Student: The target is an inclusion body protein from Actinomycetes, possibly just one domain of it: MATDVRLVRLYVSSFVNGTEDDTPNVVGGNPNSPFHLMLQADASAQAGDNKYAYTLIISARSTSGSTTTFAPQTHNEQAGVPALDWSKVTPGANNGYTKQSTYQINASDFQANGLYEFIGVLRLGDGSVSTVRSNEFFIA

The starting binder is this nanobody: QLQLVESGGGLVQAGGSLRLSCTASGSTGLMGWFRQGPGKEREFVAVINYDGSRIYYVDSVKGRFTISRDNAKNTLYLQMNSLKSEDTAVYYCAANERRPSSSFYWGKGTRVTVSS

In silico complex, binder last:
């Protein structure tokens, strides 16, 4: 890997590790269902072996002029830490690390009938930054 | 980049009907209609998912407007019946790409004017 720690993907689904969903808060016809934000990241072997520190900020915004009360979530973490969902890449890869984390999201933090997205920003101690945007989704 | 082109707007008497269309330049996932009336903020009108199993309307249009789509033509429709002066607005089509999902793209809008 050229980048020491980077965000790969951010997406929402009705289910933990489910497929990407544009209407994630509706399960069984219930528009108040909690939904899930999946984050994928990877790190170089060096970053994971040496447990490089990073700050991850996850925020949300409306893309349709509605409002959200979802507060930005700040995570001060280290690459390569199993308790933070980091694991080594399987044999035959570049010997780096991958992270797959899930965050439960309350639909009540979003005004109904709006379009929204999540934004992930990861900052390393050397000042390098990685960003990712989720799919845009509708809250029923 | 997905492009969306609305059509079908115009002047109509209160109580009348119009049908709006929005043609996308490619395959689309979630599609919807938003509108902006004079001096107002943009508001949600209706949304439909790919297979039509999830359809939502703002309360003020329920029973009068019907959203539908033709995936073979990449086209979204809004059948507007029993039009009221309050429905006067520029109507915007919004859609994302089907797969992989993307940001939503917006059309330039089509004007609907409802006269009393």
């Amino acid at each position: 890997m050229a980048t020491d720690v980077r965000l790969v993907r951010l997406y929402v689904s009705s289910f933990v590790n489910g497929t990407e969903d544009d209407t994630p808060n509706v399960v069984g016809g219930n528009p108040n269902s909690p939904f899930h934000l999946m984050l994928q990241a990877d790190a170089s072997a060096q970053a994971g072996d040496n447990k490089y520190a990073y700050t991850l900020i996850i925020s949300a915004r409306s893309t349709s002029g509605s409002t959200t009360t979802f507060a930005p979530q700040t995570h001060n973490e280290q690459a390569g830490v199993p308790a933070l969902d980091w694991s080594k890449v399987t044999p035959g890869a570049n010997n780096g690390y991958t992270k797959q984390s899930t965050y439960q999201i309350n639909a009540s933090d979003f005004q109904a009938n709006g379009l929204y997205e999540f934004i992930g920003v990861l900052r390393l101690g050397d000042g390098s930054v990685s960003t990712v945007r989720s799919n845009e989704f509708f809250i029923a | 980049q997905l492009q969306l082109v609305e059509s079908g707007g115009g002047l109509v008497q209160a109580g009348g009907s119009l049908r709006l269309s929005c043609t996308a330049s490619g395959s689309t996932g979630l599609m919807g209609w938003f509108r902006q009336g004079p001096g107002k903020e943009r508001e949600f009108v209706a949304v439909i998912n790919y297979d039509g199993s999830r359809i939502y309307y703002v309360d003020s249009v329920k029973g009068r407007f019907t959203i539908s789509r033709d995936n073979a033509k990449n086209t979204l429709y809004l059948q507007m019946n029993s039009l009221k002066s309050e429905d006067t607005a520029v109507y915007y089509c919004a859609a994302n790409e089907r797969r992989p999902s993307s940001s939503f793209y917006w059309g330039k809008g089509t004007r609907v004017t409802v006269s009393s």

Where do they meet?

Tutor: The site spans strands and loops of the target. Its Leu115 and Phe138 offer a hydrophobic surface, met by binder residues including Phe34, Phe44, Phe104 and Trp106. A nearby target loop presents acidic Glu20, Asp21 and Asp22, followed by Thr23 and Val26. Numbering is sequential along each chain, with no antibody scheme. All structures and rankings here come from computer prediction, and none from lab measurement.

Student: What does Asn96→Pro do to the binder?

Tutor: Asn96 hydrogen-bonds to the target's Asp22. The mutant ranks far worse than the starting design and cannot be placed reliably on the target. Proline cannot donate that bond and also constrains the backbone, so either effect could be responsible.

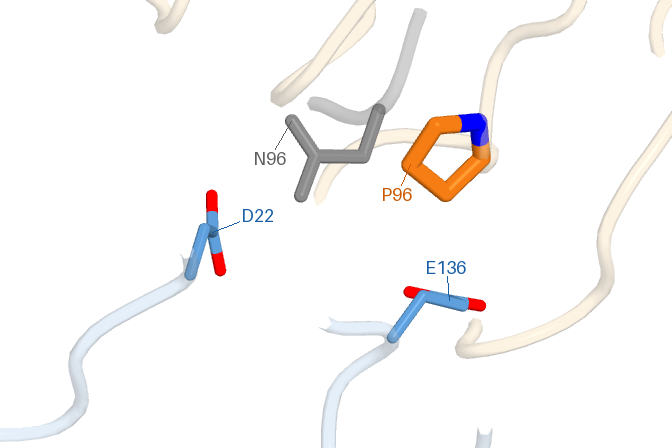
Asn96→Pro is shown with the old side chain in gray, the new one in orange, and target Asp22 and Glu136 in blue. Dashes in these pictures mark polar contacts in a single prediction; some don't hold up in repeat predictions, and the text doesn't count them.

Student: What about Leu30→Asp?

Tutor: Leu30 rests against the target's Asp22, Thr23 and Phe138. With aspartate, the design ranks far worse. No dependable binding arrangement emerges, plausibly because a negative charge suits neither the aromatic ring nor the acidic loop.

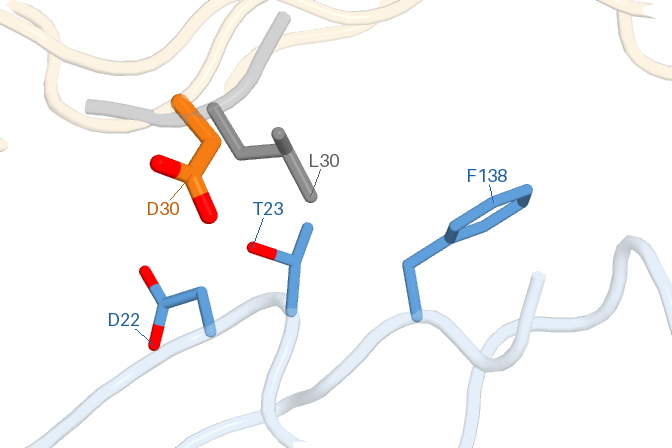
Leu30→Asp appears beside target Asp22, Thr23 and Phe138.

Student: And Leu30→Val?

Tutor: This shortens the side chain touching those same residues while keeping it hydrophobic. It also ranks far worse, and the binder's placement is uncertain. Hydrophobicity alone seems insufficient: valine branches closer to the backbone and may lack leucine's reach.

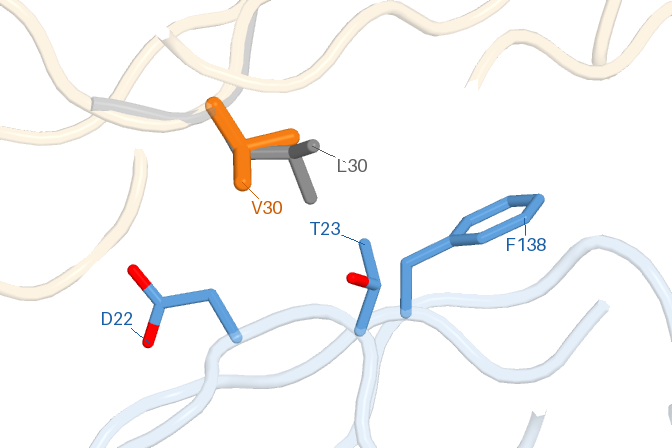
Leu30→Val is drawn with target Asp22, Thr23 and Phe138.

Student: How does Leu30→Arg fare?

Tutor: It puts a positive charge where leucine meets the target's Asp22, Thr23 and Phe138. The ranking is far worse, with no trustworthy model of the complex. Any attraction to the acidic loop is probably outweighed by the poor fit of a long, charged side chain.

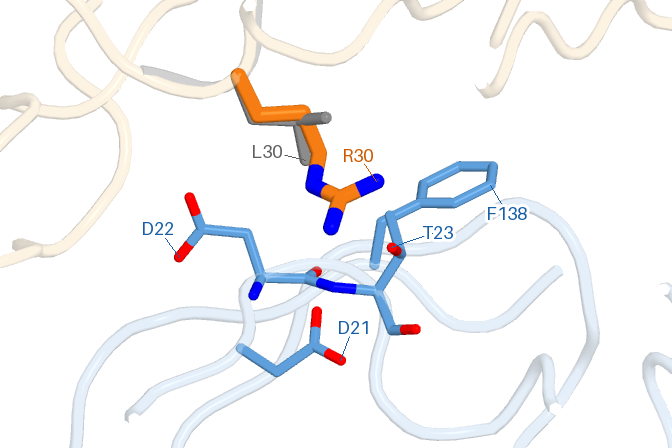
Leu30→Arg is laid onto the earlier design's pose, near target Asp21, Asp22, Thr23 and Phe138.

Student: What happens with Asn96→Arg?

Tutor: It replaces the asparagine bonded to the target's Asp22, and ranks worse. Arg96 lies against Asp22 and forms salt bridges with it and target Glu20, but the binder's Arg54 loses its hydrogen bond to the backbone of target Val26. Accommodating the larger residue may shift the interface enough to outweigh the charge pairing.

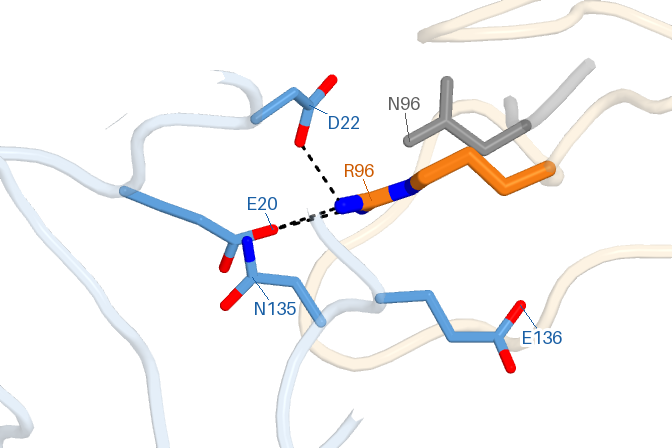
Asn96→Arg is shown among target Glu20, Asp22, Asn135 and Glu136.

Student: And Tyr56→Leu?

Tutor: Tyr56 lies against the target's Phe138 and Ala140. Leucine ranks worse. It retains the Phe138 contact but loses Ala140, while the binder's Phe34 loses contact with target Ser64. The aromatic ring probably covers this surface more fully.

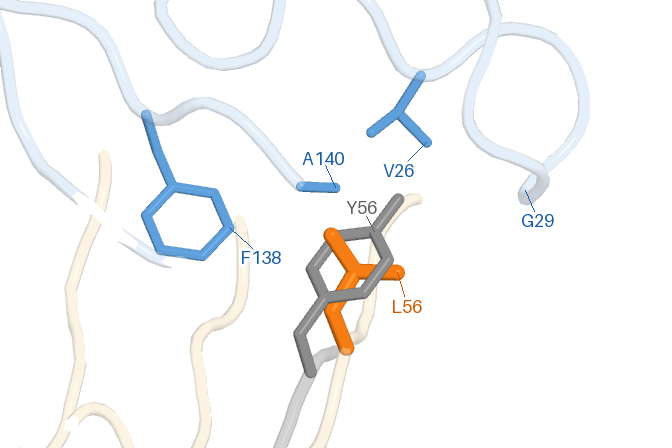
Tyr56→Leu appears with the target's Val26, Gly29, Phe138 and Ala140.

Student: What does Leu30→His give?

Tutor: Here a polar ring replaces the leucine nestled against target Asp22, Thr23 and Phe138. This mutant ranks far worse. Its contacts cannot be read reliably, but a flat, polar ring presumably makes a poor substitute for leucine's branched hydrocarbon.

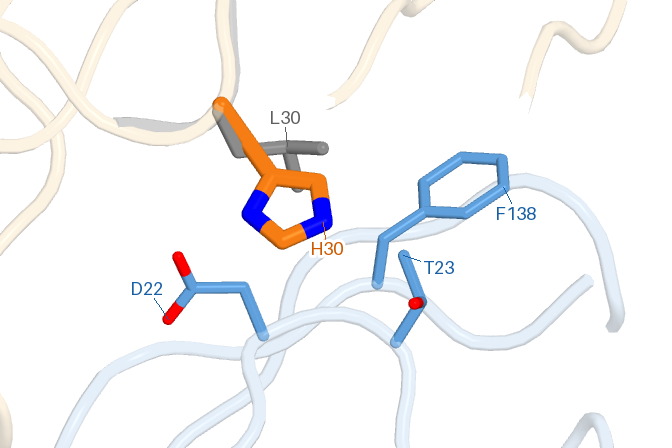
Leu30→His is overlaid on the earlier design's pose beside target Asp22, Thr23 and Phe138.

Student: How about Gly29→Thr?

Tutor: The binder's Gly29 only grazes the target's Asp22. Threonine ranks worse, although it gains a hydrogen bond to that aspartate. The contacts do not explain the drop; its branched shape may be awkward in this binder loop.

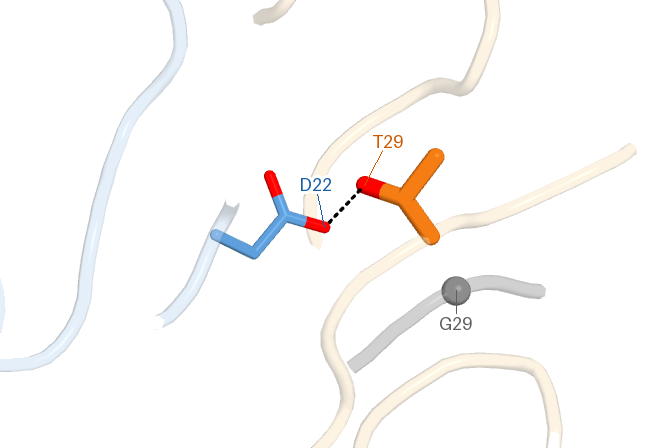
Gly29→Thr is drawn next to target Asp22.

Student: What comes of Arg54→Ala?

Tutor: Arg54 forms a salt bridge with the target's Asp21 and hydrogen-bonds to its Thr23 side chain and the backbone of Thr23 and Val26. The mutant ranks about the same, so it is not kept. Ala54 makes no consistent target contact. Arginine's bonds may only just repay the cost of immobilizing it and stripping away its water.

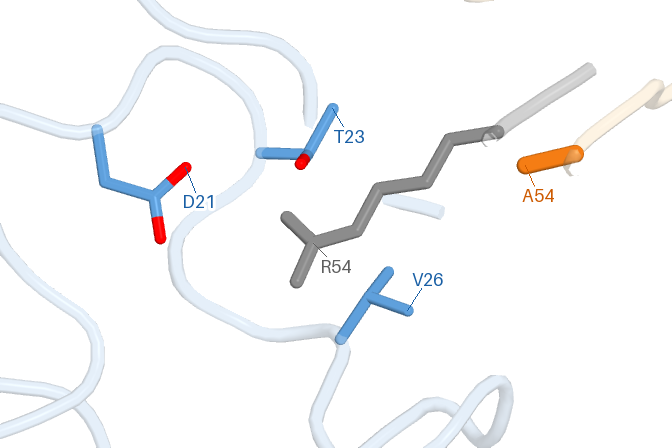
Arg54→Ala is shown with target Asp21, Thr23 and Val26.

Student: And Leu30→Glu?

Tutor: Glutamate takes leucine's place by the target's Asp22, Thr23 and Phe138. The design ranks far worse and has no convincing docked position. As with aspartate, lost hydrophobic contact and repulsion from the acidic loop are likely causes.

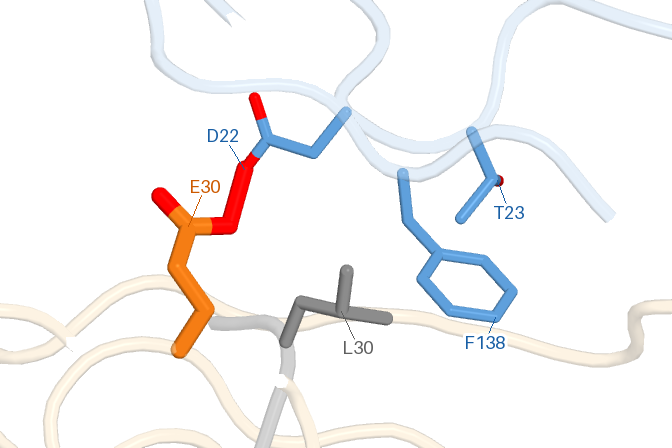
Leu30→Glu appears alongside target Asp22, Thr23 and Phe138.

Student: What does Ser101→Thr do?

Tutor: Ser101 touches the target's Glu20 and hydrogen-bonds to it. The ranking is essentially unchanged. Threonine keeps the bond, though not the close packing, which suggests that its extra methyl group is tolerated but adds little.

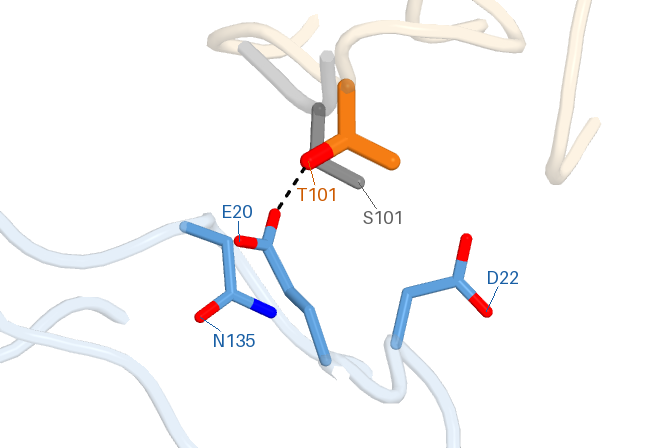
Ser101→Thr is drawn with target Glu20, Asp22 and Asn135.

Student: And Ser101→Tyr?

Tutor: This swaps the serine bonded to target Glu20 for a large aromatic residue. It too ranks about level, leaving the starting nanobody as the best design so far. Tyr101 loses the bond but leans against target Glu20 and Asp22, while the binder's Ser103 gains a hydrogen bond to target Arg133 and contact with Glu136. Gains and losses may cancel, or this side chain may matter little.

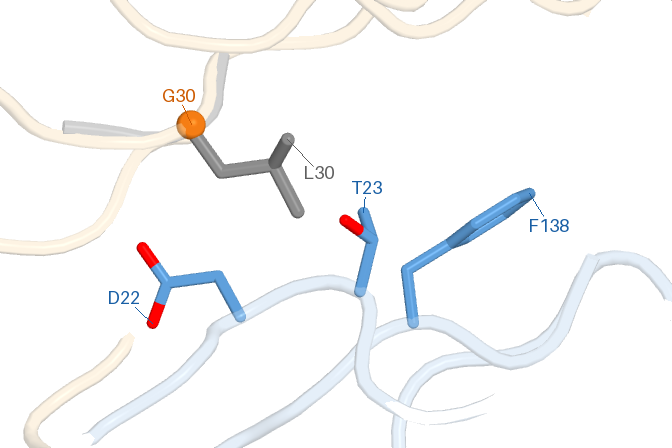
Student: What about Leu30→Gly?

Tutor: That mutant belongs between the two Ser101 mutations, and is likewise compared with the starting nanobody. It removes the side chain touching target Asp22, Thr23 and Phe138, and ranks far worse. The complex is no longer predicted with confidence, probably because glycine leaves a gap and loosens the backbone.

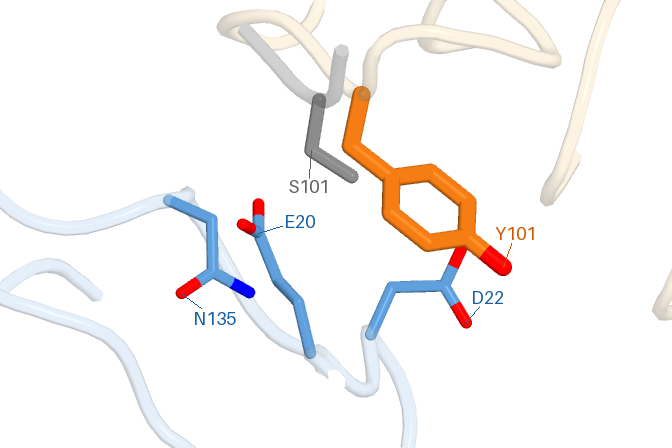
Ser101→Tyr is shown here with target Glu20, Asp22 and Asn135, while the preceding close-up lays Leu30→Gly onto the earlier design's pose by target Asp22, Thr23 and Phe138.

Student: How does Gly29→Ser fare?

Tutor: The binder's Gly29 makes only glancing contact with target Asp22. Serine ranks better, and this mutant becomes the best design so far. Ser29 hydrogen-bonds to Asp22, and the binder's Ser103 now touches target Glu136. Threonine makes that bond too yet ranks worse, so the advantage probably depends on supplying a hydroxyl without the extra branch.

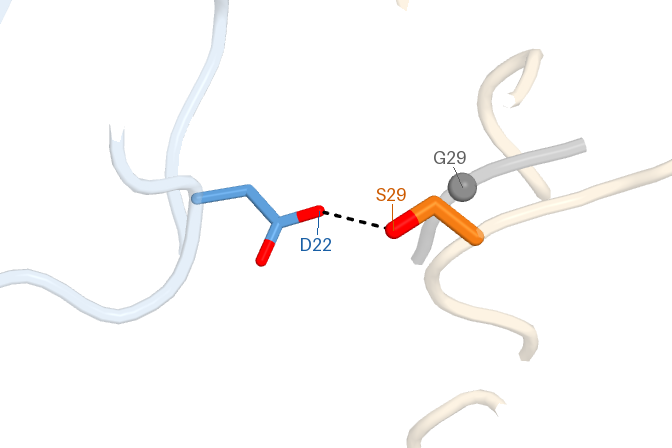
Gly29→Ser appears next to target Asp22.

Student: With Ser29 in place, what does Arg54→Lys do?

Tutor: In this design, Arg54 hydrogen-bonds to the target's Thr23 side chain and the backbone of Thr23 and Val26, and rests against Val26. Lysine ranks better and is carried forward. It keeps a hydrogen bond to Thr23 and lies along both Thr23 and Val26, giving up the backbone bonds. Its slimmer chain may fit this loop more comfortably. That agrees with the alanine mutant, which suggests arginine's bonds bring little net benefit.

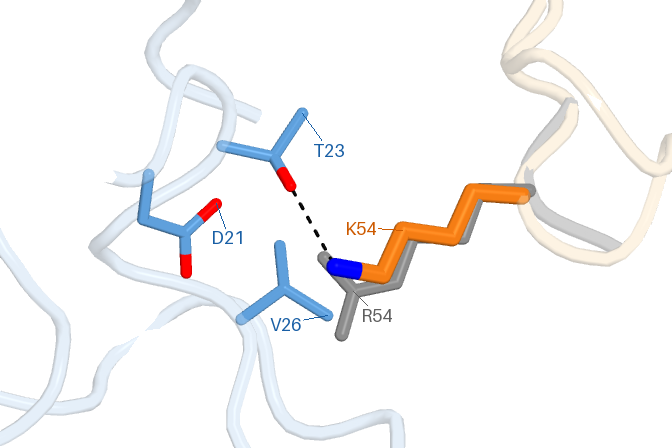
Arg54→Lys is drawn with target Asp21, Thr23 and Val26.

Student: What happens with Val47→Leu?

Tutor: Val47 sits against the target's Phe138. The mutant ranks better than the best design so far, so Leu47 is kept along with Ser29 and Lys54. Leucine touches the same target residue, so the contacts alone do not explain the gain. Its greater length may fill the space beside the ring more snugly.

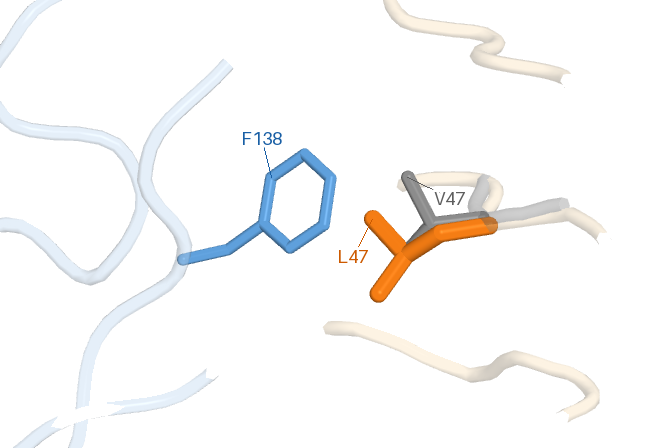
Val47→Leu is shown beside target Phe138.

Student: And Ser29→Tyr?

Tutor: Ser29 hydrogen-bonds to the target's Asp22. With tyrosine the design ranks worse, so serine stays. Tyr29 merely brushes Asp22, and the binder's Lys54 loses its packing against target Thr23. The ring is probably too large to put its hydroxyl where serine does.

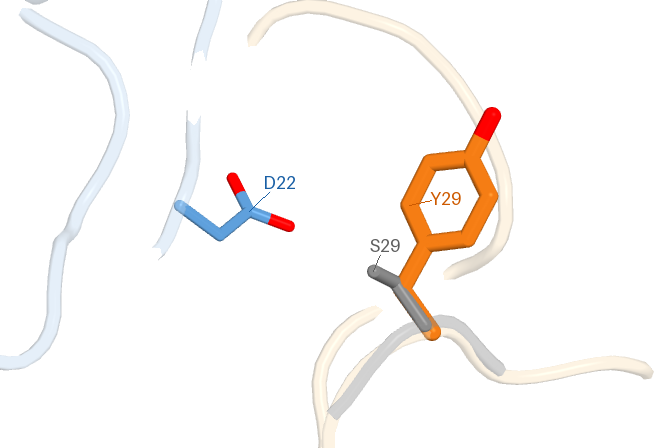
Ser29→Tyr appears with target Asp22.

Student: Which design ranks best overall?

Tutor: The one with Gly29→Ser + Val47→Leu + Arg54→Lys. It ranks far better than the start, and its interface is predicted with confidence. Its sequence is: QLQLVESGGGLVQAGGSLRLSCTASGSTSLMGWFRQGPGKEREFVALINYDGSKIYYVDSVKGRFTISRDNAKNTLYLQMNSLKSEDTAVYYCAANERRPSSSFYWGKGTRVTVSS

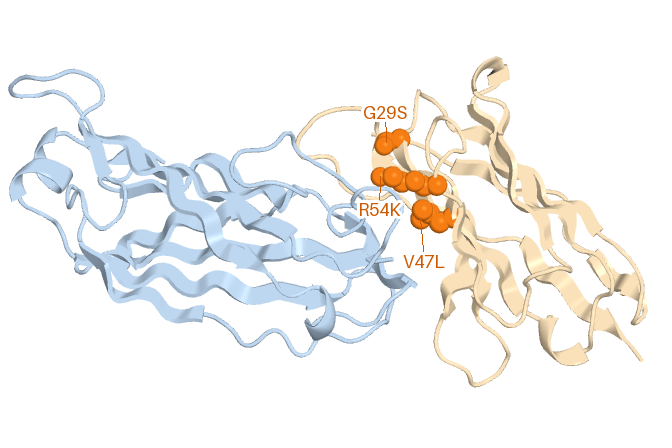
The whole final complex has the target in pale blue and the binder in pale orange, with the changed side chains Ser29, Leu47 and Lys54 as orange spheres.

Student: So what does this target want from a binder?

Tutor: The predictions favor well-fitted hydrophobic side chains over its strands. Around target Phe138, that means leucine rather than valine at binder position 47, and tyrosine rather than leucine at 56, where the ring also reaches target Ala140. The binder's Phe44 meets target Asn113 and Phe138, while its Phe34, Phe104 and Trp106 cover target Leu115, though no mutant tests those aromatics.

At the target's acidic loop, binder Leu30 looks the most demanding: every replacement tried, whether smaller, polar or charged, ranks far worse. Target Asp22 is best served by compact, neutral hydrogen-bond donors, the binder's Ser29 and Asn96. Lysine is favored at binder position 54, against target Thr23 and Val26, while binder position 101 accepts serine, threonine or tyrosine about equally.

The predictions argue against replacing the binder's Leu30, putting branched or bulky residues at 29, or using proline or arginine at 96. An added salt bridge or hydrogen bond does not by itself improve the ranking here, and the side chain's shape appears to matter at least as much.